A binder at this site has to suit a chemically mixed surface, where nonpolar side chains lie among acidic and basic ones on helices and loops. Covering nonpolar groups is generally favorable, but taking water away from a charged or polar group costs energy unless it gets a new partner. The target is a DUF1492 domain-containing protein, and the binder is a nanobody (VHH). All structures and binding outcomes here are computed, not measured.

Target sequence: MTELQEQNEKKKEYLNSYKNLCRKLKSLEEQLQSLREVEQSAKIQSISDMPHGSKQSDLSDYIVRLDKILSKVIRTKQECMDKKLEIENHIADMPDGIESSILHKRYIEFKTWEQICVDMDYSWRQTHRLHSKALSNFIMA

Starting nanobody: QLQLVESGGGLVQAGGSMRLSCAASRNIYVGIMGWHRQAPGKQRELVAKIGYRRAYYADSVKGRFTISRDNTKNTVYLQMNSLKVEDTAVYYCAAFVLDLGQDYWGQGTQVTVSS

Folding the sequences together gives this model.
């Protein structure tokens, strides 16, 4: 019982790794958008107010920072795609289609438990029992 | 939009072998593919299915049938050995695509095992 609970928590951690990468990607995309907004403000001010040499240094720093964020976005997008496929392949190897569907809806499609209950026409209690069974039957690499 | 085309069926003597093929019209790498069969007057039953690496078989065919897939050709195969008259049925290719949550079926191919 306690050992099974520990194994199921490790499997949930693995299954949530795709969602965690998607959150990281969203955070990086927000950083990119914020950097673009600062550049627009600085562009307006720097035309009017600052010496040319000071403007050139600020632009170089901006360009370096932009390149770092873009590289991270590109790399993290690839990590998201790779992790999604990896987890989906493990889900596809499960013996039971209902259990695989619950895991896919929860951990790949990011559905709430309420939405899964509606999609599958199961009660709250039945959905959580099936989820626990699905975790125990999930084959982690 | 997914189409499944079976081939390889026909007439074979008991004890013989036959290989069925099912080509998918596009890549179903993340899906589950398999074979079902329906004998006259019987319900359609699962024969074999294969996910990414793991295969599962009906008890009645274990040790005699082997399912495999070739993802570079989007094709799943059913190698049937030691065929019995009881294996006579229409064999259907099936694919379940996880992203769509939907089953897809071929039109079926007749396998007839004569004594």
């Amino acid at each position: 019982m306690t050992e099974l609970q520990e194994q199921n928590e490790k499997k949930k951690e693995y299954l949530n790794s795709y969602k965690n990468l998607c959150r990281k990607l969203k955070s990086l995309e927000e950083q990119l958008q914020s950097l673009r907004e600062v550049e627009q403000s600085a562009k307006i001010q720097s035309i009017s107010d600052m010496p040319h040499g000071s403007k050139q240094s600020d632009l170089s720093d901006y360009i370096v920072r932009l390149d770092k964020i873009l590289s991270k976005v590109i790399r993290t997008k690839q990590e998201c795609m790779d992790k999604k496929l990896e987890i989906e392949n493990h889900i596809a190897d499960m013996p039971d289609g209902i259990e695989s569907s619950i895991l896919h809806k929860r951990y790949i499609e990011f559905k709430t438990w309420e939405q899964i209950c509606v999609d599958m026409d199961y009660s709250w209690r039945q959905t959580h029992r099936l989820h626990s069974k699905a975790l125990s039957n999930f084959i982690m690499a | 939009q997914l189409q499944l085309v079976e081939s390889g069926g026909g007439l074979v003597q008991a004890g013989g072998s036959m290989r069925l093929s099912c080509a998918a019209s596009r890549n179903i790498y993340v899906g589950i593919m398999g074979w079902h069969r329906q004998a006259p007057g019987k319900q359609r039953e699962l024969v074999a299915k294969i996910g990414y690496r793991r295969a599962y078989y009906a008890d009645s065919v274990k040790g005699r049938f082997t399912i495999s897939r070739d993802n570079t050709k989007n094709t799943v195969y059913l190698q049937m050995n030691s065929l019995k008259v009881e294996d006579t049925a229409v064999y259907y290719c099936a694919a379940f695509v996880l992203d769509l949550g939907q089953d897809y079926w071929g039109q079926g191919t007749q396998v007839t095992v004569s004594s």

Numbering runs sequentially along each chain and follows no antibody scheme. Each variant is made from the incumbent, the best design so far, and compared with it.

## Variant 1: Y52N

Does the Y52N variant, edited in CDR2, outperform the starting design at binding?

Result: No, it is predicted to underperform. The binder's Tyr52 rests against target Asn89, and its backbone hydrogen-bonds to target Asp93. With asparagine, the nanobody cannot be placed reliably, so its new contacts are unknown. Asparagine has the same backbone groups, which suggests that the loss comes from removing the ring.

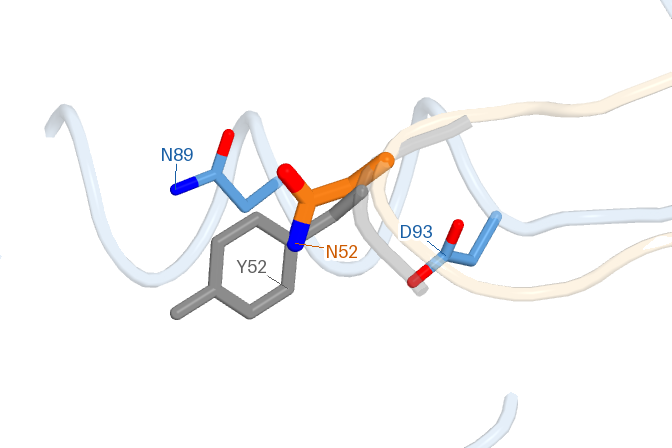
Y52N beside target Asn89 and Asp93, with the old side chain gray, the new one orange and target residues blue. These views use one predicted model apiece and draw its polar contacts as dashes; the text counts only contacts that most of the models share.

## Variant 2: R54L

What verdict describes the binding consequence of R54L in CDR2?

Result: Decline, as modelled. The binder's Arg54 makes a backbone hydrogen bond to target Asp93 and lies against both that residue and target Ile139. No dependable bound arrangement emerges for the variant. Leucine may lack the reach, or the positive charge, that suits arginine to this spot.

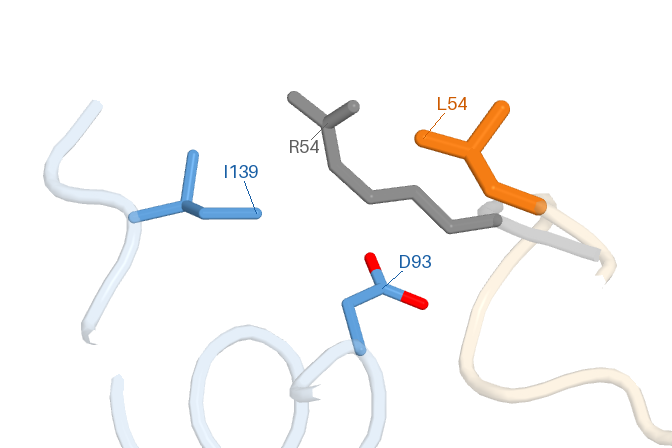
R54L laid onto the earlier design's pose, with target Asp93 and Ile139.

## Variant 3: Y56F

Does Y56F in CDR2 make this binder stickier to the target?

Result: No, it is expected to be less sticky. The binder's Tyr56 covers target Met94 and Pro95 and hydrogen-bonds to the backbone of target Asp93. Phenylalanine keeps the ring but lacks the hydroxyl needed for that bond. The variant's placement is uncertain, but the missing bond is the likely cause.

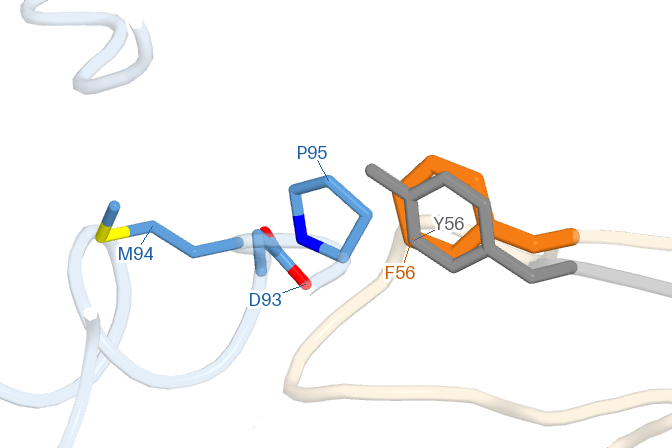
Y56F with target Asp93, Met94 and Pro95.

## Variant 4: L98F

Would L98F in CDR3 hurt the binder's grip on the target?

Result: No, it is predicted to improve it. The binder's Leu98 sits against target Ile91, Ala92 and His104. Phenylalanine keeps those neighbors and also reaches target Glu88. Its broad ring probably covers this largely nonpolar patch more fully. L98F is carried forward in the new incumbent.

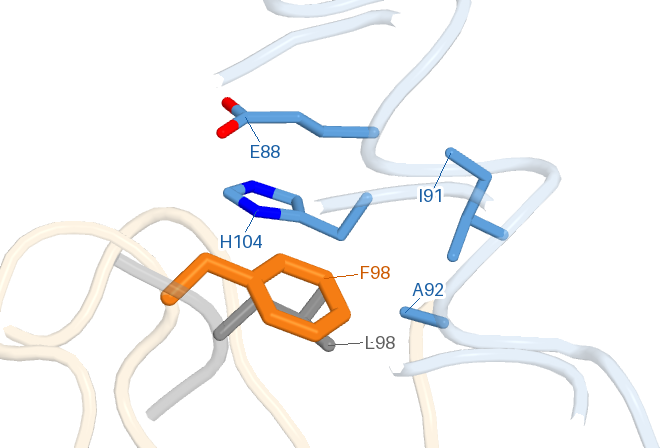
L98F with target Glu88, Ile91, Ala92 and His104.

## Variant 5: G101D

Does G101D in CDR3 compromise recognition of the target?

Result: No, computed recognition improves. The binder's Gly101 has no lasting contact with the target, whereas aspartate forms a salt bridge with target Lys105. Nearby, binder Phe98 gains contact with target Ser100, and binder Asp99 loses a salt bridge with target Lys84. The gains appear to outweigh that loss, and G101D joins L98F in the incumbent.

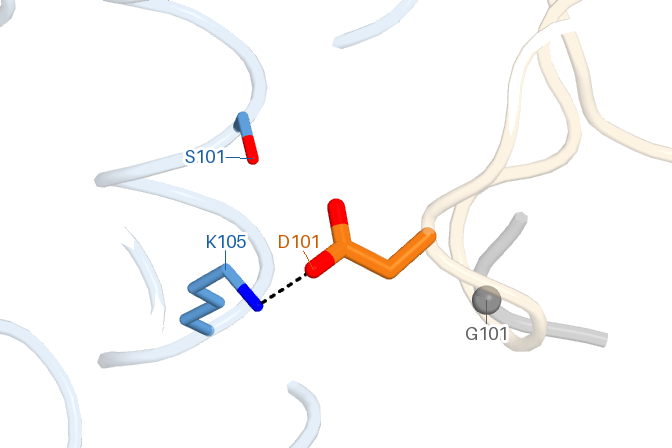
G101D with target Ser101 and Lys105.

## Variant 6: F98Y

Does the F98Y variant outperform the incumbent at binding?

Result: No, the prediction is that it underperforms. Like the binder's Phe98, tyrosine contacts target Ile91, Ala92, Ser100 and His104, and it adds a hydrogen bond to Ser100. These contacts alone do not explain the decline. Possibly the new bond fails to repay the cost of stripping water from the hydroxyl.

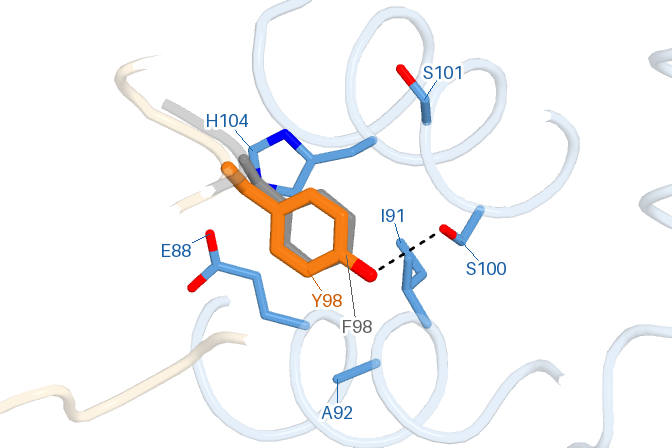
F98Y with target Glu88, Ile91, Ala92, Ser100, Ser101 and His104.

## Variant 7: F98S

What does F98S mean for binding?

Result: Decline, and the predicted drop is large. The binder's Phe98 spans target Ile91, Ala92, Ser100 and His104, while the serine variant has no trustworthy position on the target. A small polar group presumably leaves the patch uncovered. Taken with leucine and tyrosine, this points to a preference for a large, wholly nonpolar side chain.

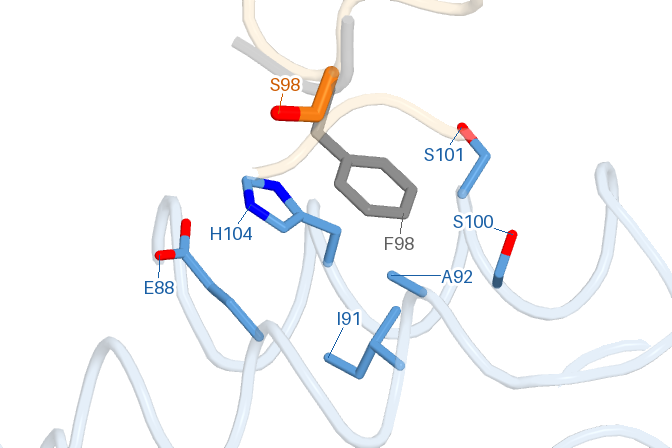
F98S laid onto the earlier design's pose, with target Glu88, Ile91, Ala92, Ser100, Ser101 and His104.

## Variant 8: G51R

Does G51R in CDR2 make the nanobody stickier?

Result: No, it is modelled as far less sticky. The binder's Gly51 only grazes target Ala92 and Asp93. Arginine could in principle pair with that aspartate, but no reliable complex emerges. There may be no room for a side chain here, or the loop may need glycine's backbone freedom.

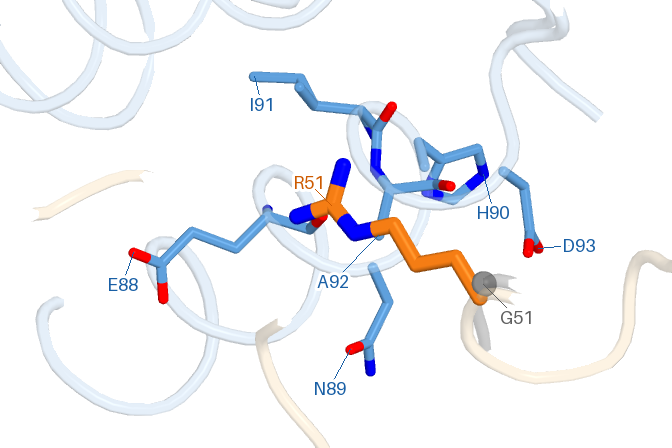
G51R laid onto the earlier design's pose, with target residues Glu88 through Asp93.

## Variant 9: G51S

Would G51S hurt the binder's grip on the target?

Result: Yes, it is expected to weaken binding greatly. Glycine's light touch on target Ala92 and Asp93 again gives way to an uncertain placement. Serine is small and neutral, so arginine's length and charge cannot explain both outcomes. The position seems to need glycine itself, for close approach or for loop shape.

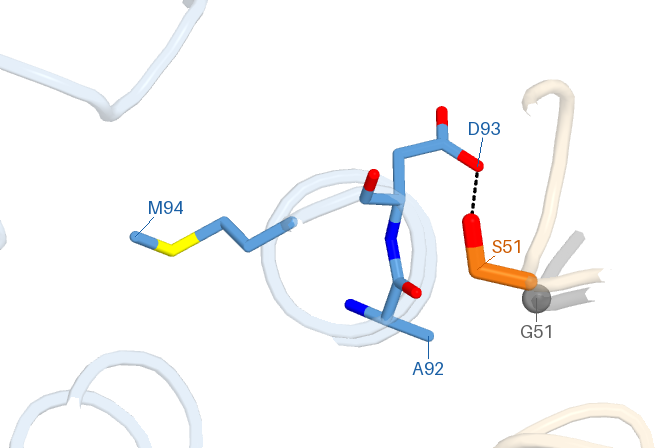
G51S with target Ala92, Asp93 and Met94.

## Variant 10: V30F

Does V30F in CDR1 compromise recognition of the target?

Result: Yes, predicted recognition is compromised. The binder's Val30 leans on target Glu88, and phenylalanine keeps that contact while extending to target Leu85. The contacts leave the decline unexplained, although a bulky ring may be hard to accommodate beside the charged glutamate.

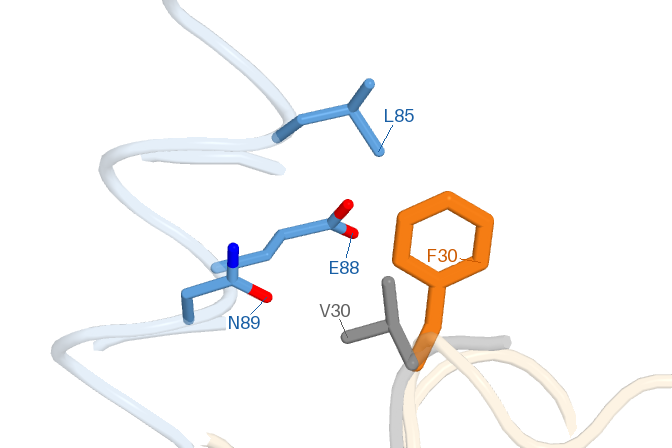
V30F with target Leu85, Glu88 and Asn89.

## Variant 11: R54H

Does the R54H variant outperform the incumbent at binding?

Result: No, it is computed to underperform. Histidine at this CDR2 position keeps arginine's backbone hydrogen bond and packing with target Asp93, and adds a side-chain hydrogen bond to it. However, it no longer touches target Ile139. Both histidine and leucine are shorter than arginine and lack its dependable positive charge, so either reach or charge could matter.

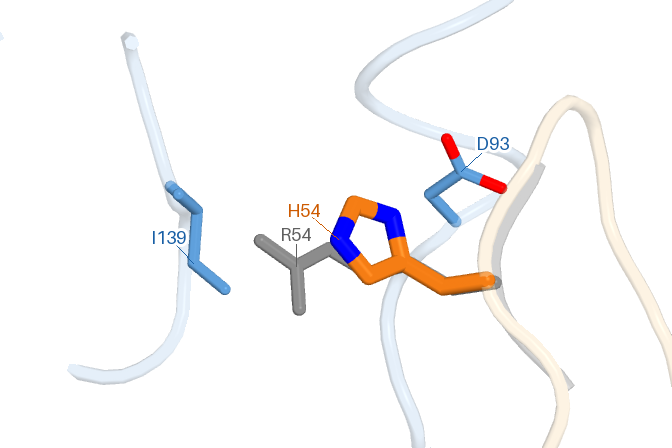
R54H with target Asp93 and Ile139.

## Variant 12: Y29I

Which verdict sums up the binding consequence of Y29I in CDR1?

Result: None, with predicted binding about the same. The binder's Tyr29 lies against target Leu85, which isoleucine only brushes. That packing apparently contributes little in this design. With no clear gain, the incumbent keeps Tyr29.

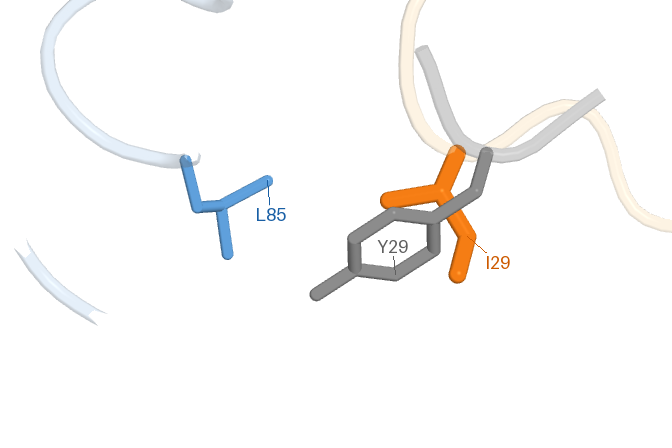
Y29I with target Leu85.

## Variant 13: D103T

Does D103T in CDR3 make this binder stickier to the target?

Result: Yes, it is predicted to be far stickier. Neither aspartate nor threonine at this position makes a persistent contact with the target. The changes appear in CDR1, where binder Tyr29 now presses against target Glu88 and hydrogen-bonds to the backbone of target Glu88 and Asn89. Binder Val30 loses its contact with that glutamate.

The effect therefore seems indirect. Threonine may change how the loops settle, or removing a negative charge may ease the approach to a site rich in acidic residues. D103T is carried forward with L98F and G101D.

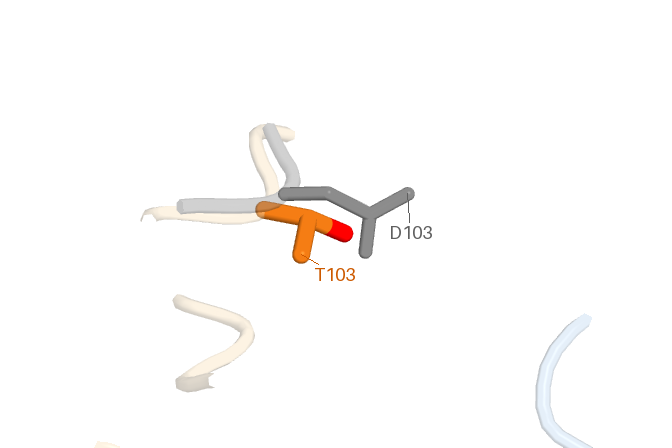
D103T, with no target residue close enough to be drawn.

## Variant 14: F98Y with Thr103 present

Would F98Y hurt the grip of the incumbent that now carries D103T?

Result: Yes, modelled binding weakens sharply. The binder's Phe98 contacts target Ile91, Ala92, Ser100, Ser101 and His104. Tyrosine keeps only the serines, hydrogen-bonding to Ser100. Binder Tyr29 also loses its packing against target Leu85 and Glu88, and its bond to the Glu88 backbone. The hydroxyl seems unwelcome in both backgrounds, and here satisfying it may pull the ring off its patch and shift the binder.

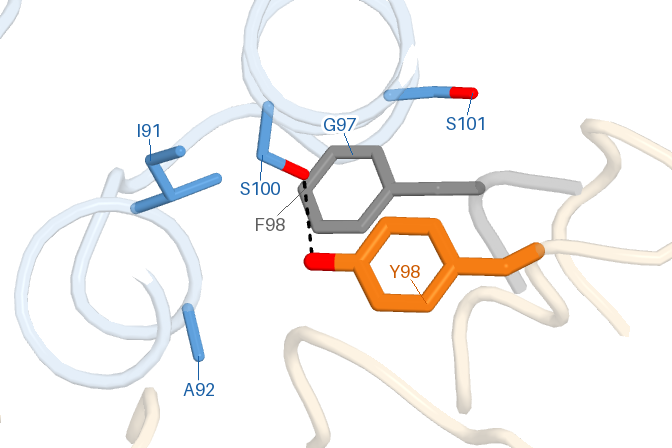
F98Y, with the old binder laid onto the new pose, near target Ile91, Ala92, Gly97, Ser100 and Ser101.

## Variant 15: Y56W

Does Y56W in CDR2 compromise recognition of the target?

Result: Yes, predicted recognition is severely compromised. The binder's Tyr56 bonds to the backbone of target Asp93 and rests on target Met94 and Pro95, whereas tryptophan holds no consistent contact. Like phenylalanine, it lacks the hydroxyl, and its larger ring system may also fit poorly against this target loop.

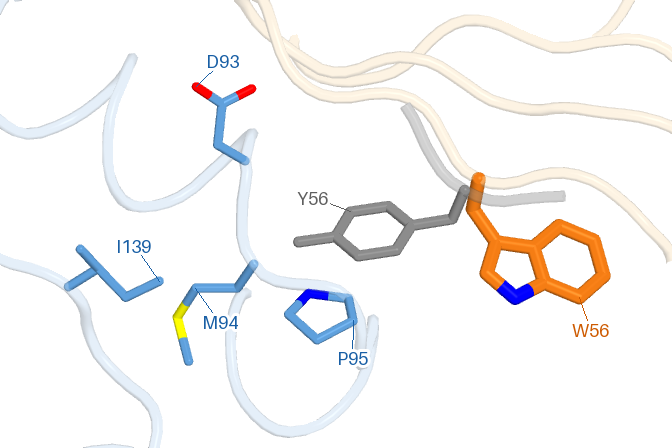
Y56W with target Asp93, Met94, Pro95 and Ile139.

## What this target wants

The best design carries L98F, G101D and D103T. It is predicted to bind far better than the start, and its interface is modelled with confidence.

Final nanobody: QLQLVESGGGLVQAGGSMRLSCAASRNIYVGIMGWHRQAPGKQRELVAKIGYRRAYYADSVKGRFTISRDNTKNTVYLQMNSLKVEDTAVYYCAAFVFDLDQTYWGQGTQVTVSS

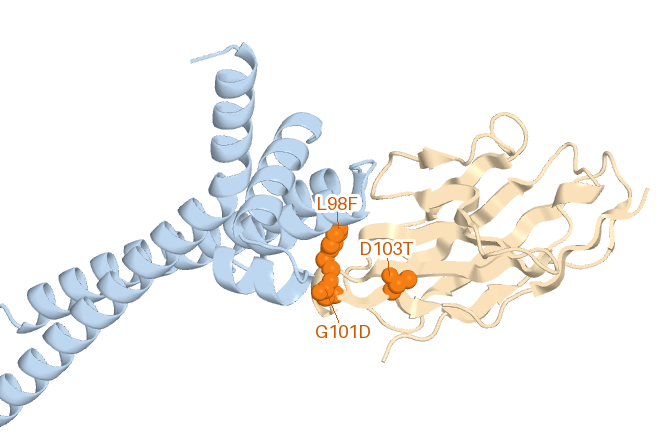
The whole final complex, with the target pale blue, the binder pale orange and side chains that differ from the start as orange spheres.

In CDR3, the predictions favor a nonpolar aromatic ring at position 98, covering target Ile91, Ala92 and His104, and aspartate at 101 to pair with target Lys105. They prefer neutral threonine to aspartate at 103, which has no steady target partner. Binder Asp99 remains near the like charges of target Glu88 and Glu109, but no variant tests it.

In CDR2, they favor keeping Gly51, the ring of Tyr52, the long, positive Arg54 and the hydroxyl-bearing Tyr56. The binder's backbone from 52 to 54 hydrogen-bonds to target Asp93, and binder Lys49, which is untested, bonds to the backbone of target Pro95. In CDR1, Tyr29 engages target Leu85, Glu88 and Asn89. Isoleucine is tolerated there before D103T but is not tried afterward.

The predictions argue against adding a side chain at binder position 51, shortening 52 or 54, replacing Tyr56 with phenylalanine or tryptophan, and putting a bulky ring at 30. They also disfavor a hydroxyl at 98, even when it adds a hydrogen bond.